# Minibinder variants against an Acinetobacter outer membrane β-barrel protein

A lone phenylalanine, carried on a loop, was the only aromatic residue at the binding site on this target, an outer membrane protein beta-barrel domain-containing protein from Acinetobacter. The site also included strands bearing nonpolar side chains and loops rich in aspartate.

Target sequence: MKKLLFIGLMIGASSVAEANTPLAIQYGNPAPKDKAVITTTPYYAQENLISQYFLAFGYAGSKIGSDSFLGTESFDGLFINGEYQSHPTTSLWAEYKFQSSDIDYNQVTIGVKNKFLENDQFYSAISIGLGMSWVDESETDADLGRVDLELDYFTIPVALEVGYKIAPEADLFGSFGYQWMFNRDAKICMNGACVSGKSDDLDLNGVTYQFGFRYYF

Starting minibinder, 88 residues: DTEVPHKVMAVLKQDPVDVDELIRLLEQVREQLKNKPDPSDLEKNIIILLDIIITGLKESDHFKKAMTAILKIVINILMVRVIQEANN

All structures and binding effects described here were computed rather than measured, so however plausible they look, they remain predictions.

The starting binder met the target mainly through helices 3 and 5, which lay against target Ile188, Met190, Ala193 and Val195. Helix 5 also reached target Phe69 and Leu202. Each variant was made from the working design, meaning the best design up to that point, and every edit refers to a binder residue.

1. Predicted binding after Lys13→Leu was greatly reduced. Lys13, in helix 1, had only grazed target Asp67, and the variant could not be placed reliably on the target. Losing a positive charge near an acidic loop may have mattered, although so light a contact hardly explained the size of the drop.

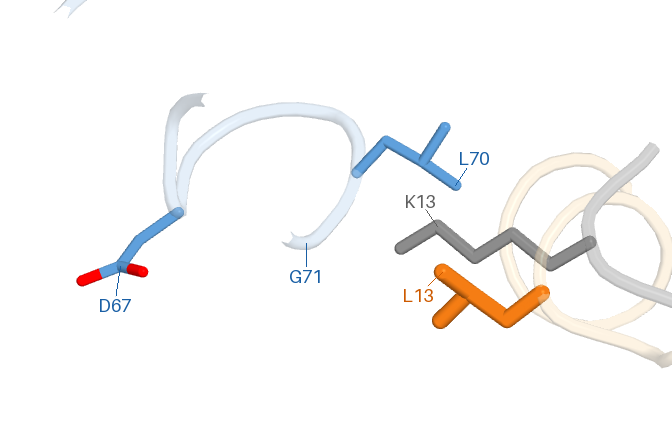
Lys13→Leu, with the old side chain in gray, the new one in orange, and target Asp67, Leu70 and Gly71 in blue. Only one of the repeated predictions is pictured each time, with dashes for its possible hydrogen bonds; the description keeps to bonds found in a majority of the models.

2. Carrying Leu49→Tyr, the binder was predicted to be severely impaired relative to the working design. Leu49, in helix 3, had nestled among target Ile188, Met190, Ala193 and Val195, and no dependable binding mode emerged with tyrosine. A large ring tipped with a hydroxyl probably fitted poorly into this nonpolar patch.

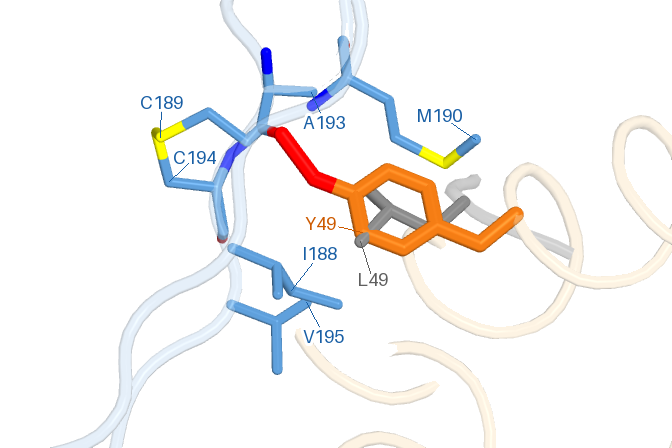
Leu49→Tyr with target Ile188, Met190, Ala193 and Val195.

3. With Phe63→Tyr/Ile77→Tyr/Gln84→His installed, the design was expected to be a far inferior binder. Phe63, in helix 4, had rested on target Asp141 and Leu144. In helix 5, Ile77 had lain against target Ile188 and Leu202, while Gln84 had hydrogen-bonded to target Ser199. The variant's placement was uncertain. Crowding by Tyr77 was a plausible cause, but the three edits could not be separated.

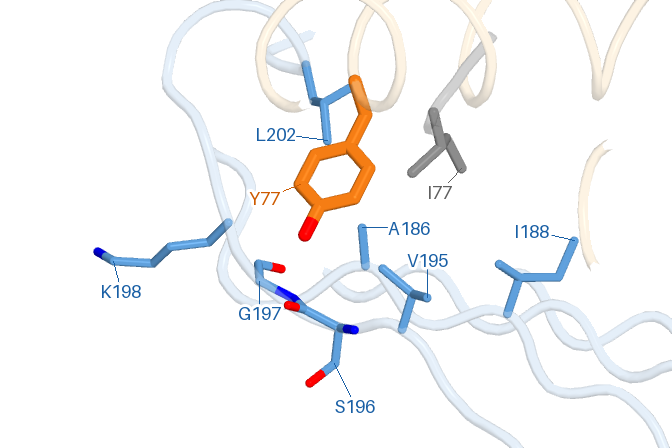
Ile77→Tyr with target Ala186, Ile188, Val195 and Leu202.

4. Under Val80→Arg, the modelled interface became much weaker. Val80, in helix 5, had made a nonpolar contact with target Leu202, and the arginine variant gave no trustworthy complex. A long, charged side chain was presumably hard to accommodate where a compact one had met leucine.

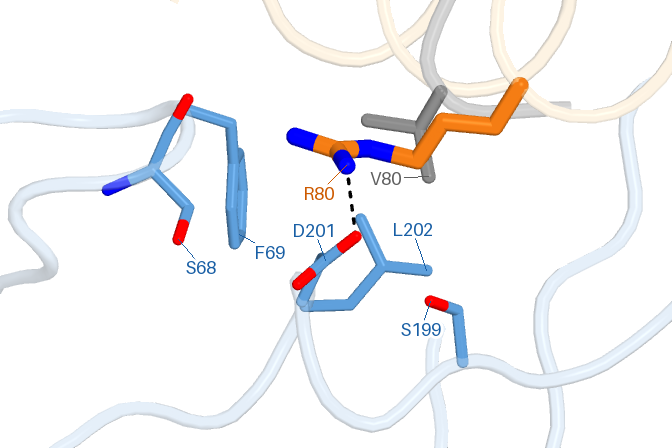
Val80→Arg with target Phe69, Ser199, Asp201 and Leu202.

5. Computed binding after Ile70→Met/Ile73→Val/Leu78→Tyr fell sharply. All three positions were in helix 5: Ile70 had touched target Glu137, Ile73 target Ile103 and Leu149, and Leu78 target Ile188 and Val195. No new contacts could be assigned with confidence. Reshaping so much of the helix surface likely spoiled its fit, though no single edit could be blamed.

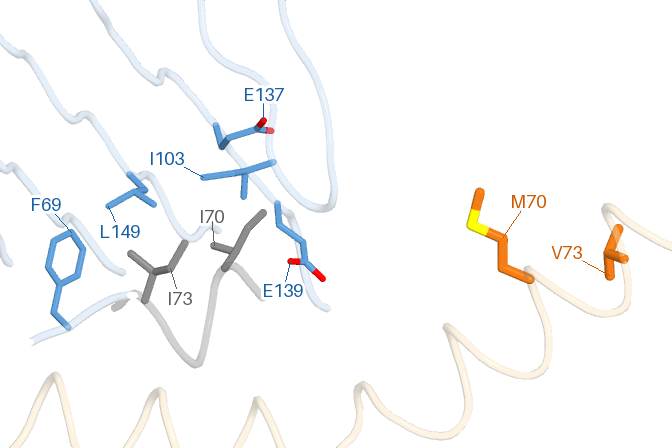
Ile70→Met/Ile73→Val laid onto the earlier design's pose, with target Ile103, Glu137, Glu139 and Leu149.

6. Carrying His62→Met, the binder was impaired in predicted binding. His62, in helix 4, had brushed target Asp141, whereas methionine kept no consistent contact with the target. Histidine can donate a hydrogen bond to a carboxylate and methionine cannot, which may have made histidine the better neighbour for this acidic loop.

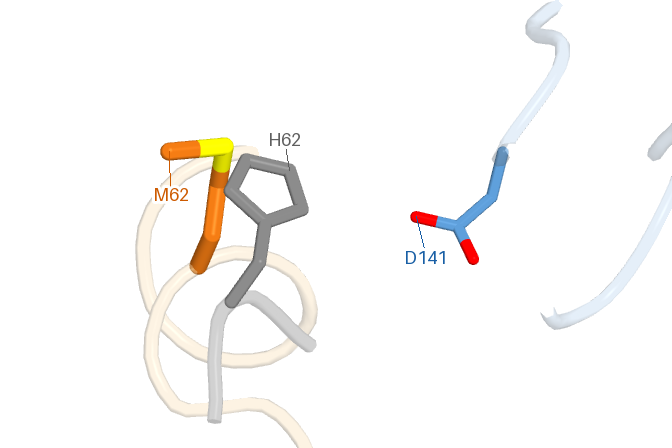
His62→Met with target Asp141.

7. With Leu42→Ser/Ala69→His/Asn76→Lys installed, the design was predicted to be a roughly equivalent binder. Ser42, in helix 3, retained little of leucine's contact with target Val195. In helix 5, His69 stayed against target Asp102 and added a hydrogen bond to target Glu73, while Lys76 still touched target Phe69 but lacked asparagine's bond to its backbone. Elsewhere, some packing was gained and binder Gln84 lost its bond to target Ser199. Gains and losses may have cancelled, and the edits were not kept.

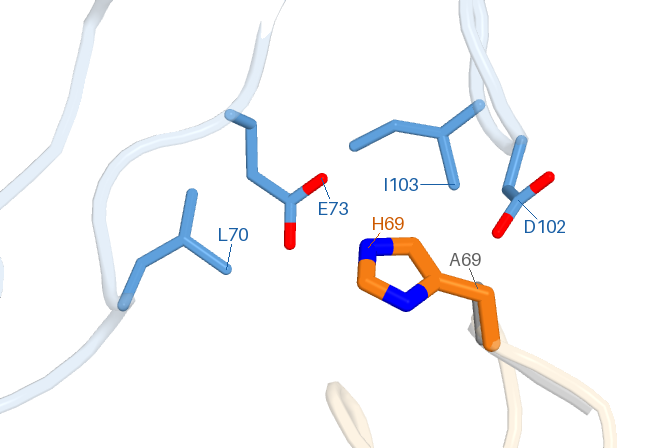
Ala69→His with target Leu70, Glu73, Asp102 and Ile103.

8. Under Asn76→Met, the predicted interface became weaker. Methionine lay against target Phe69 but could not hydrogen-bond to its backbone. Binder Lys13 gained contacts along that loop, while binder Ile73 and Arg81 parted from target Ile103 and Gly197, respectively. Position 76 appeared to prefer a polar group, even beside an aromatic ring.

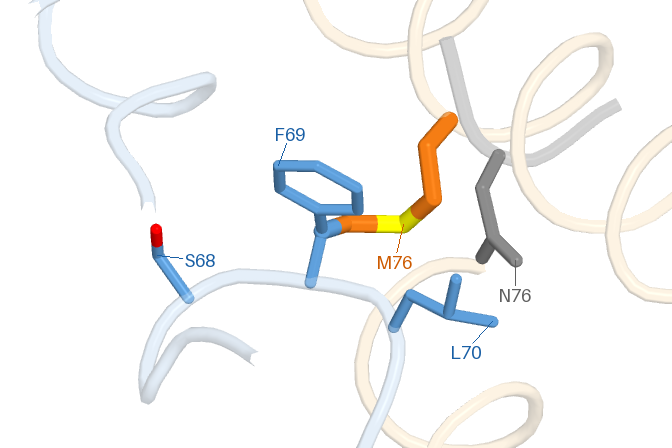
Asn76→Met with target Ser68, Phe69 and Leu70.

9. Predicted binding after Ile77→Thr was greatly reduced. Isoleucine had bridged target Ile188 and Leu202, and with threonine the binder found no reliable placement. Threonine is also branched but is smaller and more polar, so this particular design seemed to depend on the nonpolar bulk of Ile77.

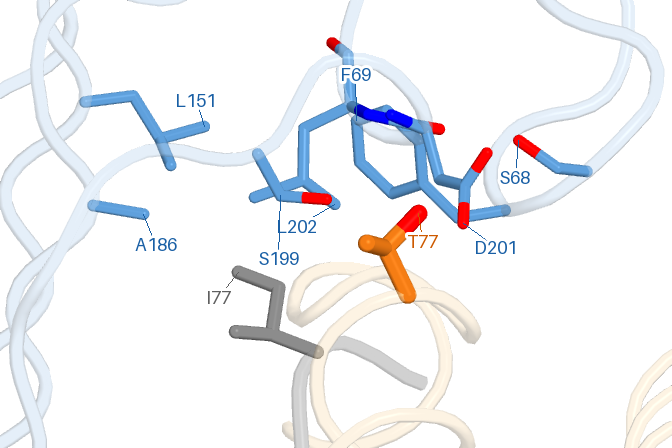
Ile77→Thr laid onto the earlier design's pose, with target Phe69, Leu151, Ala186 and Leu202.

10. Carrying Asn45→Ser/Ile52→Val/Thr68→Arg, the binder was computed to bind less well than the working design. In helix 3, Ser45 lost asparagine's hydrogen bond to the backbone of target Cys194, and Val52 kept the contact with target Met190 while adding target Leu144. Arg68, in a loop, formed a salt bridge with target Glu139, which threonine had scarcely reached. The lost backbone bond may have outweighed these gains, but no edit was tested alone.

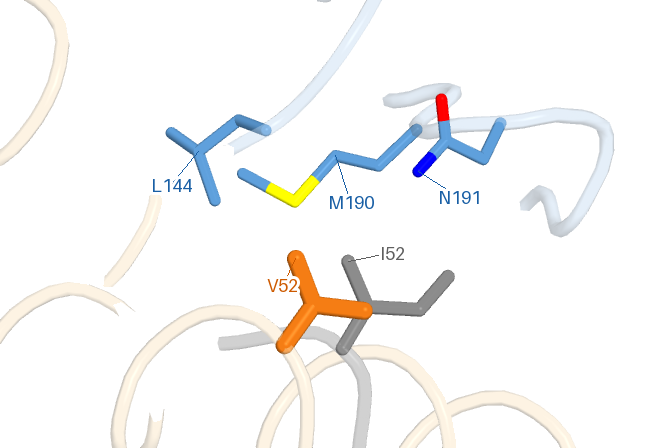
Ile52→Val with target Leu144, Met190 and Asn191.

11. With Asn76→Ile installed, the design was expected to be an inferior binder. Like methionine, isoleucine preserved the packing against target Phe69 and gave up the bond to its backbone. Similar results from two differently shaped nonpolar residues pointed to the missing polar group as the cause. The starting sequence remained the working design.

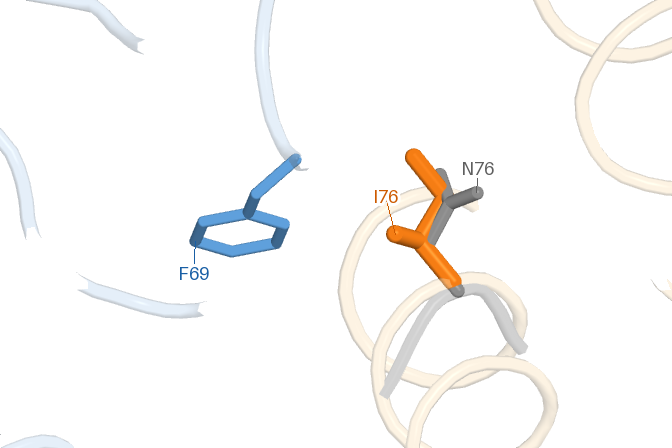
Asn76→Ile with target Phe69.

12. Under Leu49→Ile, the modelled interface became much stronger. Ile49 kept target Met190, Ala193 and Val195 but no longer reached Ile188, and the binder shifted on the target. Binder Lys13 gained a salt bridge with target Asp201 and a contact with target Phe69, and binder Asn45 settled against target Ala193. Some helix 5 contacts were lost, including the bond from Asn76 to the backbone of target Phe69. The benefit probably came from the repositioning as a whole, since residue 49 itself gained no partner. This variant became the working design.

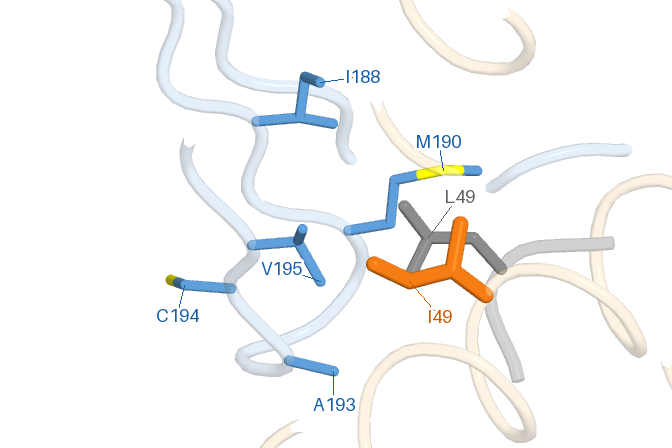
Leu49→Ile with target Ile188, Met190, Ala193 and Val195.

13. Predicted binding after Asn76→Met, now made alongside Ile49, was greatly reduced. In the shifted complex, Asn76 had hydrogen-bonded to target Ser199 and Asp201 as well as touching Phe69. Methionine offered only packing, against target Ser68, Phe69 and Leu202, and the salt bridge from binder Lys13 to target Asp201 also disappeared. Extra nonpolar contact apparently could not replace these polar links.

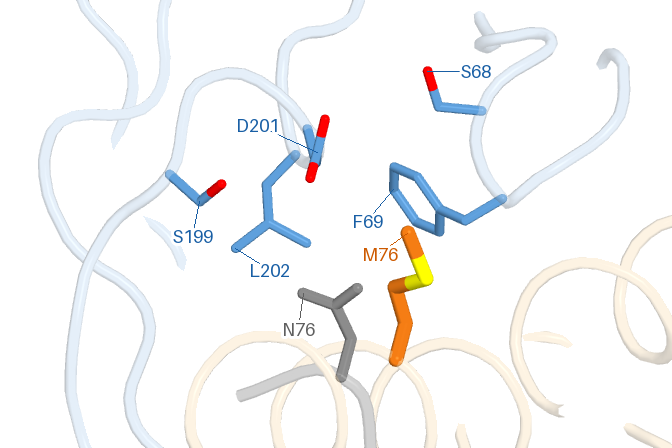
Asn76→Met with target Ser68, Phe69, Ser199, Asp201 and Leu202.

14. Carrying Arg81→Pro, the binder was predicted to be severely impaired. Arg81, in helix 5, had lain along target Val195 and Ser196 and hydrogen-bonded to the backbone of the latter. Proline made no lasting contact, the binder moved, and its Lys13 lost target Phe69 and Asp201. Proline lacks the amide hydrogen that a helix needs, so local distortion may have compounded the loss of the long side chain.

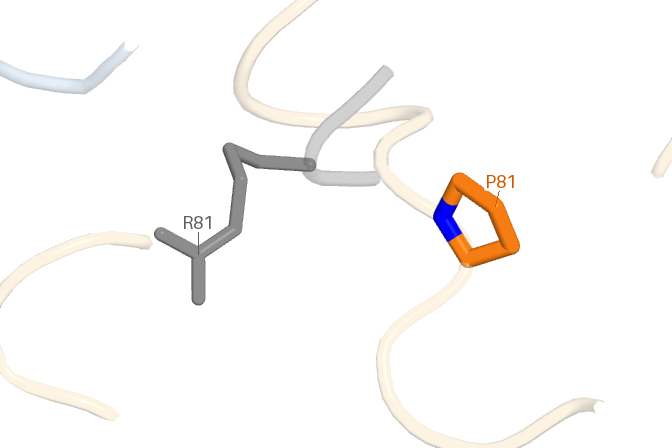
Arg81→Pro, with the old binder laid onto the new pose and no target residue near enough to be drawn.

15. With Ile49→Leu/Ala66→Lys/Arg81→Phe installed, the design was expected to be a superior binder. The restored Leu49 regained target Ile188, while loop residue 66 had no regular target contact before or after. Phe81 gave up arginine's backbone bond but spread beyond target Val195 and Ser196 to Gly197, Lys198 and Leu202. Binder His62 and Phe63 engaged target Asp141, although binder Lys13 lost its salt bridge. The ring's broad contact was a plausible contributor, but the gain could only be credited to the set. All three edits were carried forward into the working design.

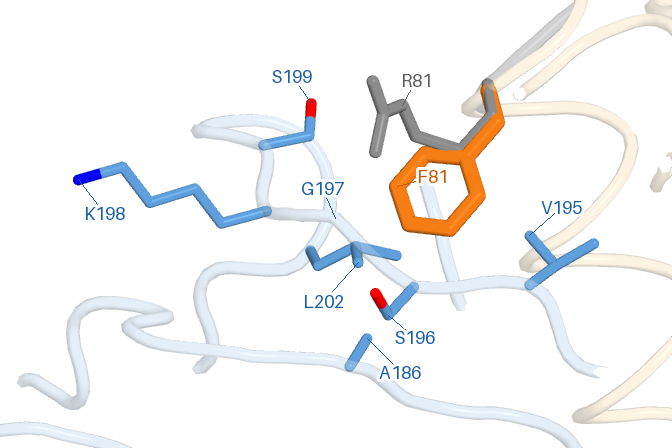
Arg81→Phe, with the old binder laid onto the new pose, beside target Val195, Ser196, Gly197, Lys198 and Leu202.

16. Under Glu59→Asp/Leu71→Met/Phe81→Ile, the computed interface became much weaker. Glu59, in helix 3, had sat near the like charge of target Asp143, and the shorter aspartate made no persistent contact. In helix 5, Leu71 had rested on target Leu144, whereas Met71 only skimmed target Met190. Ile81 kept just target Val195 of the ring's partners. Binder His62 and Phe63 also lost target Asp141, and binder Thr68 lost its bond to target Glu139. These losses likely outweighed any relief from repulsion, though each edit's share was unknown.

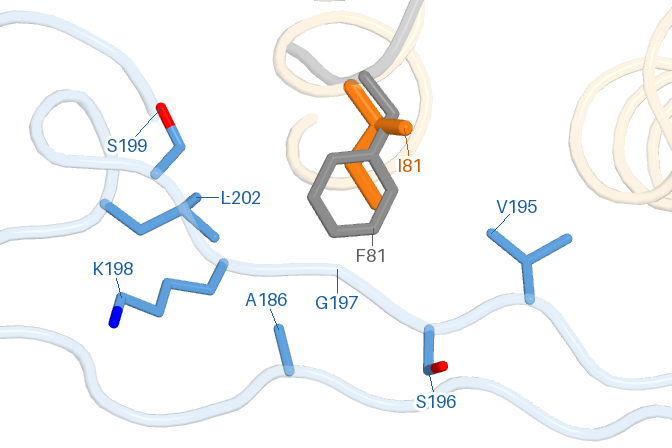
Phe81→Ile with target Val195, Ser196, Gly197, Lys198 and Leu202.

17. Predicted binding after Ile77→Thr, this time in the design carrying Lys66 and Phe81, was essentially unchanged. Threonine held on to target Ile188 and Leu202 while losing target Phe69 and Leu151. The same edit had been very costly in variant 9. Here Phe81, one helical turn away and also touching target Leu202, may have made the interface less dependent on Ile77. The edit was not kept.

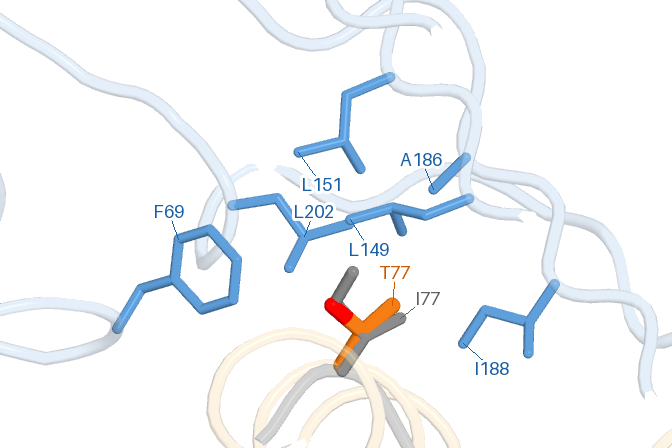
Ile77→Thr with target Phe69, Leu151, Ile188 and Leu202.

The best design overall was variant 15, which differed from the start only by Ala66→Lys/Arg81→Phe. It was predicted to bind far better than the starting design, and its interface was modelled with confidence.

Final sequence: DTEVPHKVMAVLKQDPVDVDELIRLLEQVREQLKNKPDPSDLEKNIIILLDIIITGLKESDHFKKKMTAILKIVINILMVFVIQEANN

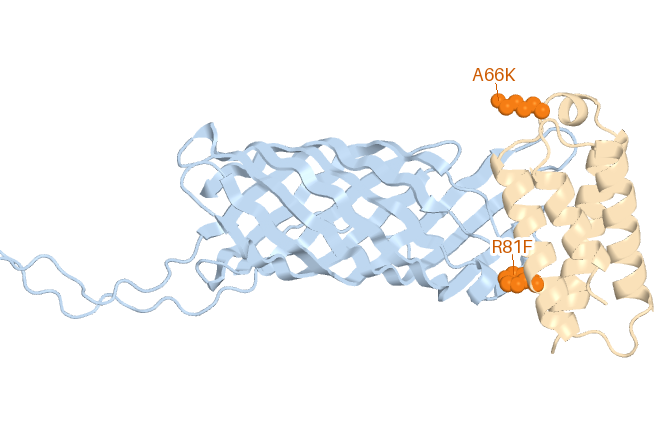
The whole final complex, with the target in pale blue, the binder in pale orange and the side chains that differ from the start as orange spheres.

The predictions favored a binder that covered the target's nonpolar strand surface with helices 3 and 5. In helix 3, this meant leucine or isoleucine at position 49 against target Met190, Ala193 and Val195, with Asn45 bonded to the backbone of target Cys194. In helix 5, the best design placed aliphatic side chains at positions 73, 77, 78 and 80, across target Leu149, Ile188, Val195 and Leu202. It also laid an aromatic ring at position 81 over target Val195 to Lys198, although that edit was never tested alone. Polar residues were favored beside the target's loops, notably binder Asn76 by target Phe69, binder His62 by target Asp141 and, at least in the starting design, binder Lys13.

The predictions disfavored tyrosine at binder position 49, arginine at 80, proline at 81 and the nonpolar replacements tried at 13, 62 and 76. Threonine at 77 was tolerated only in the design with Lys66 and Phe81, so isoleucine remained the safer choice there.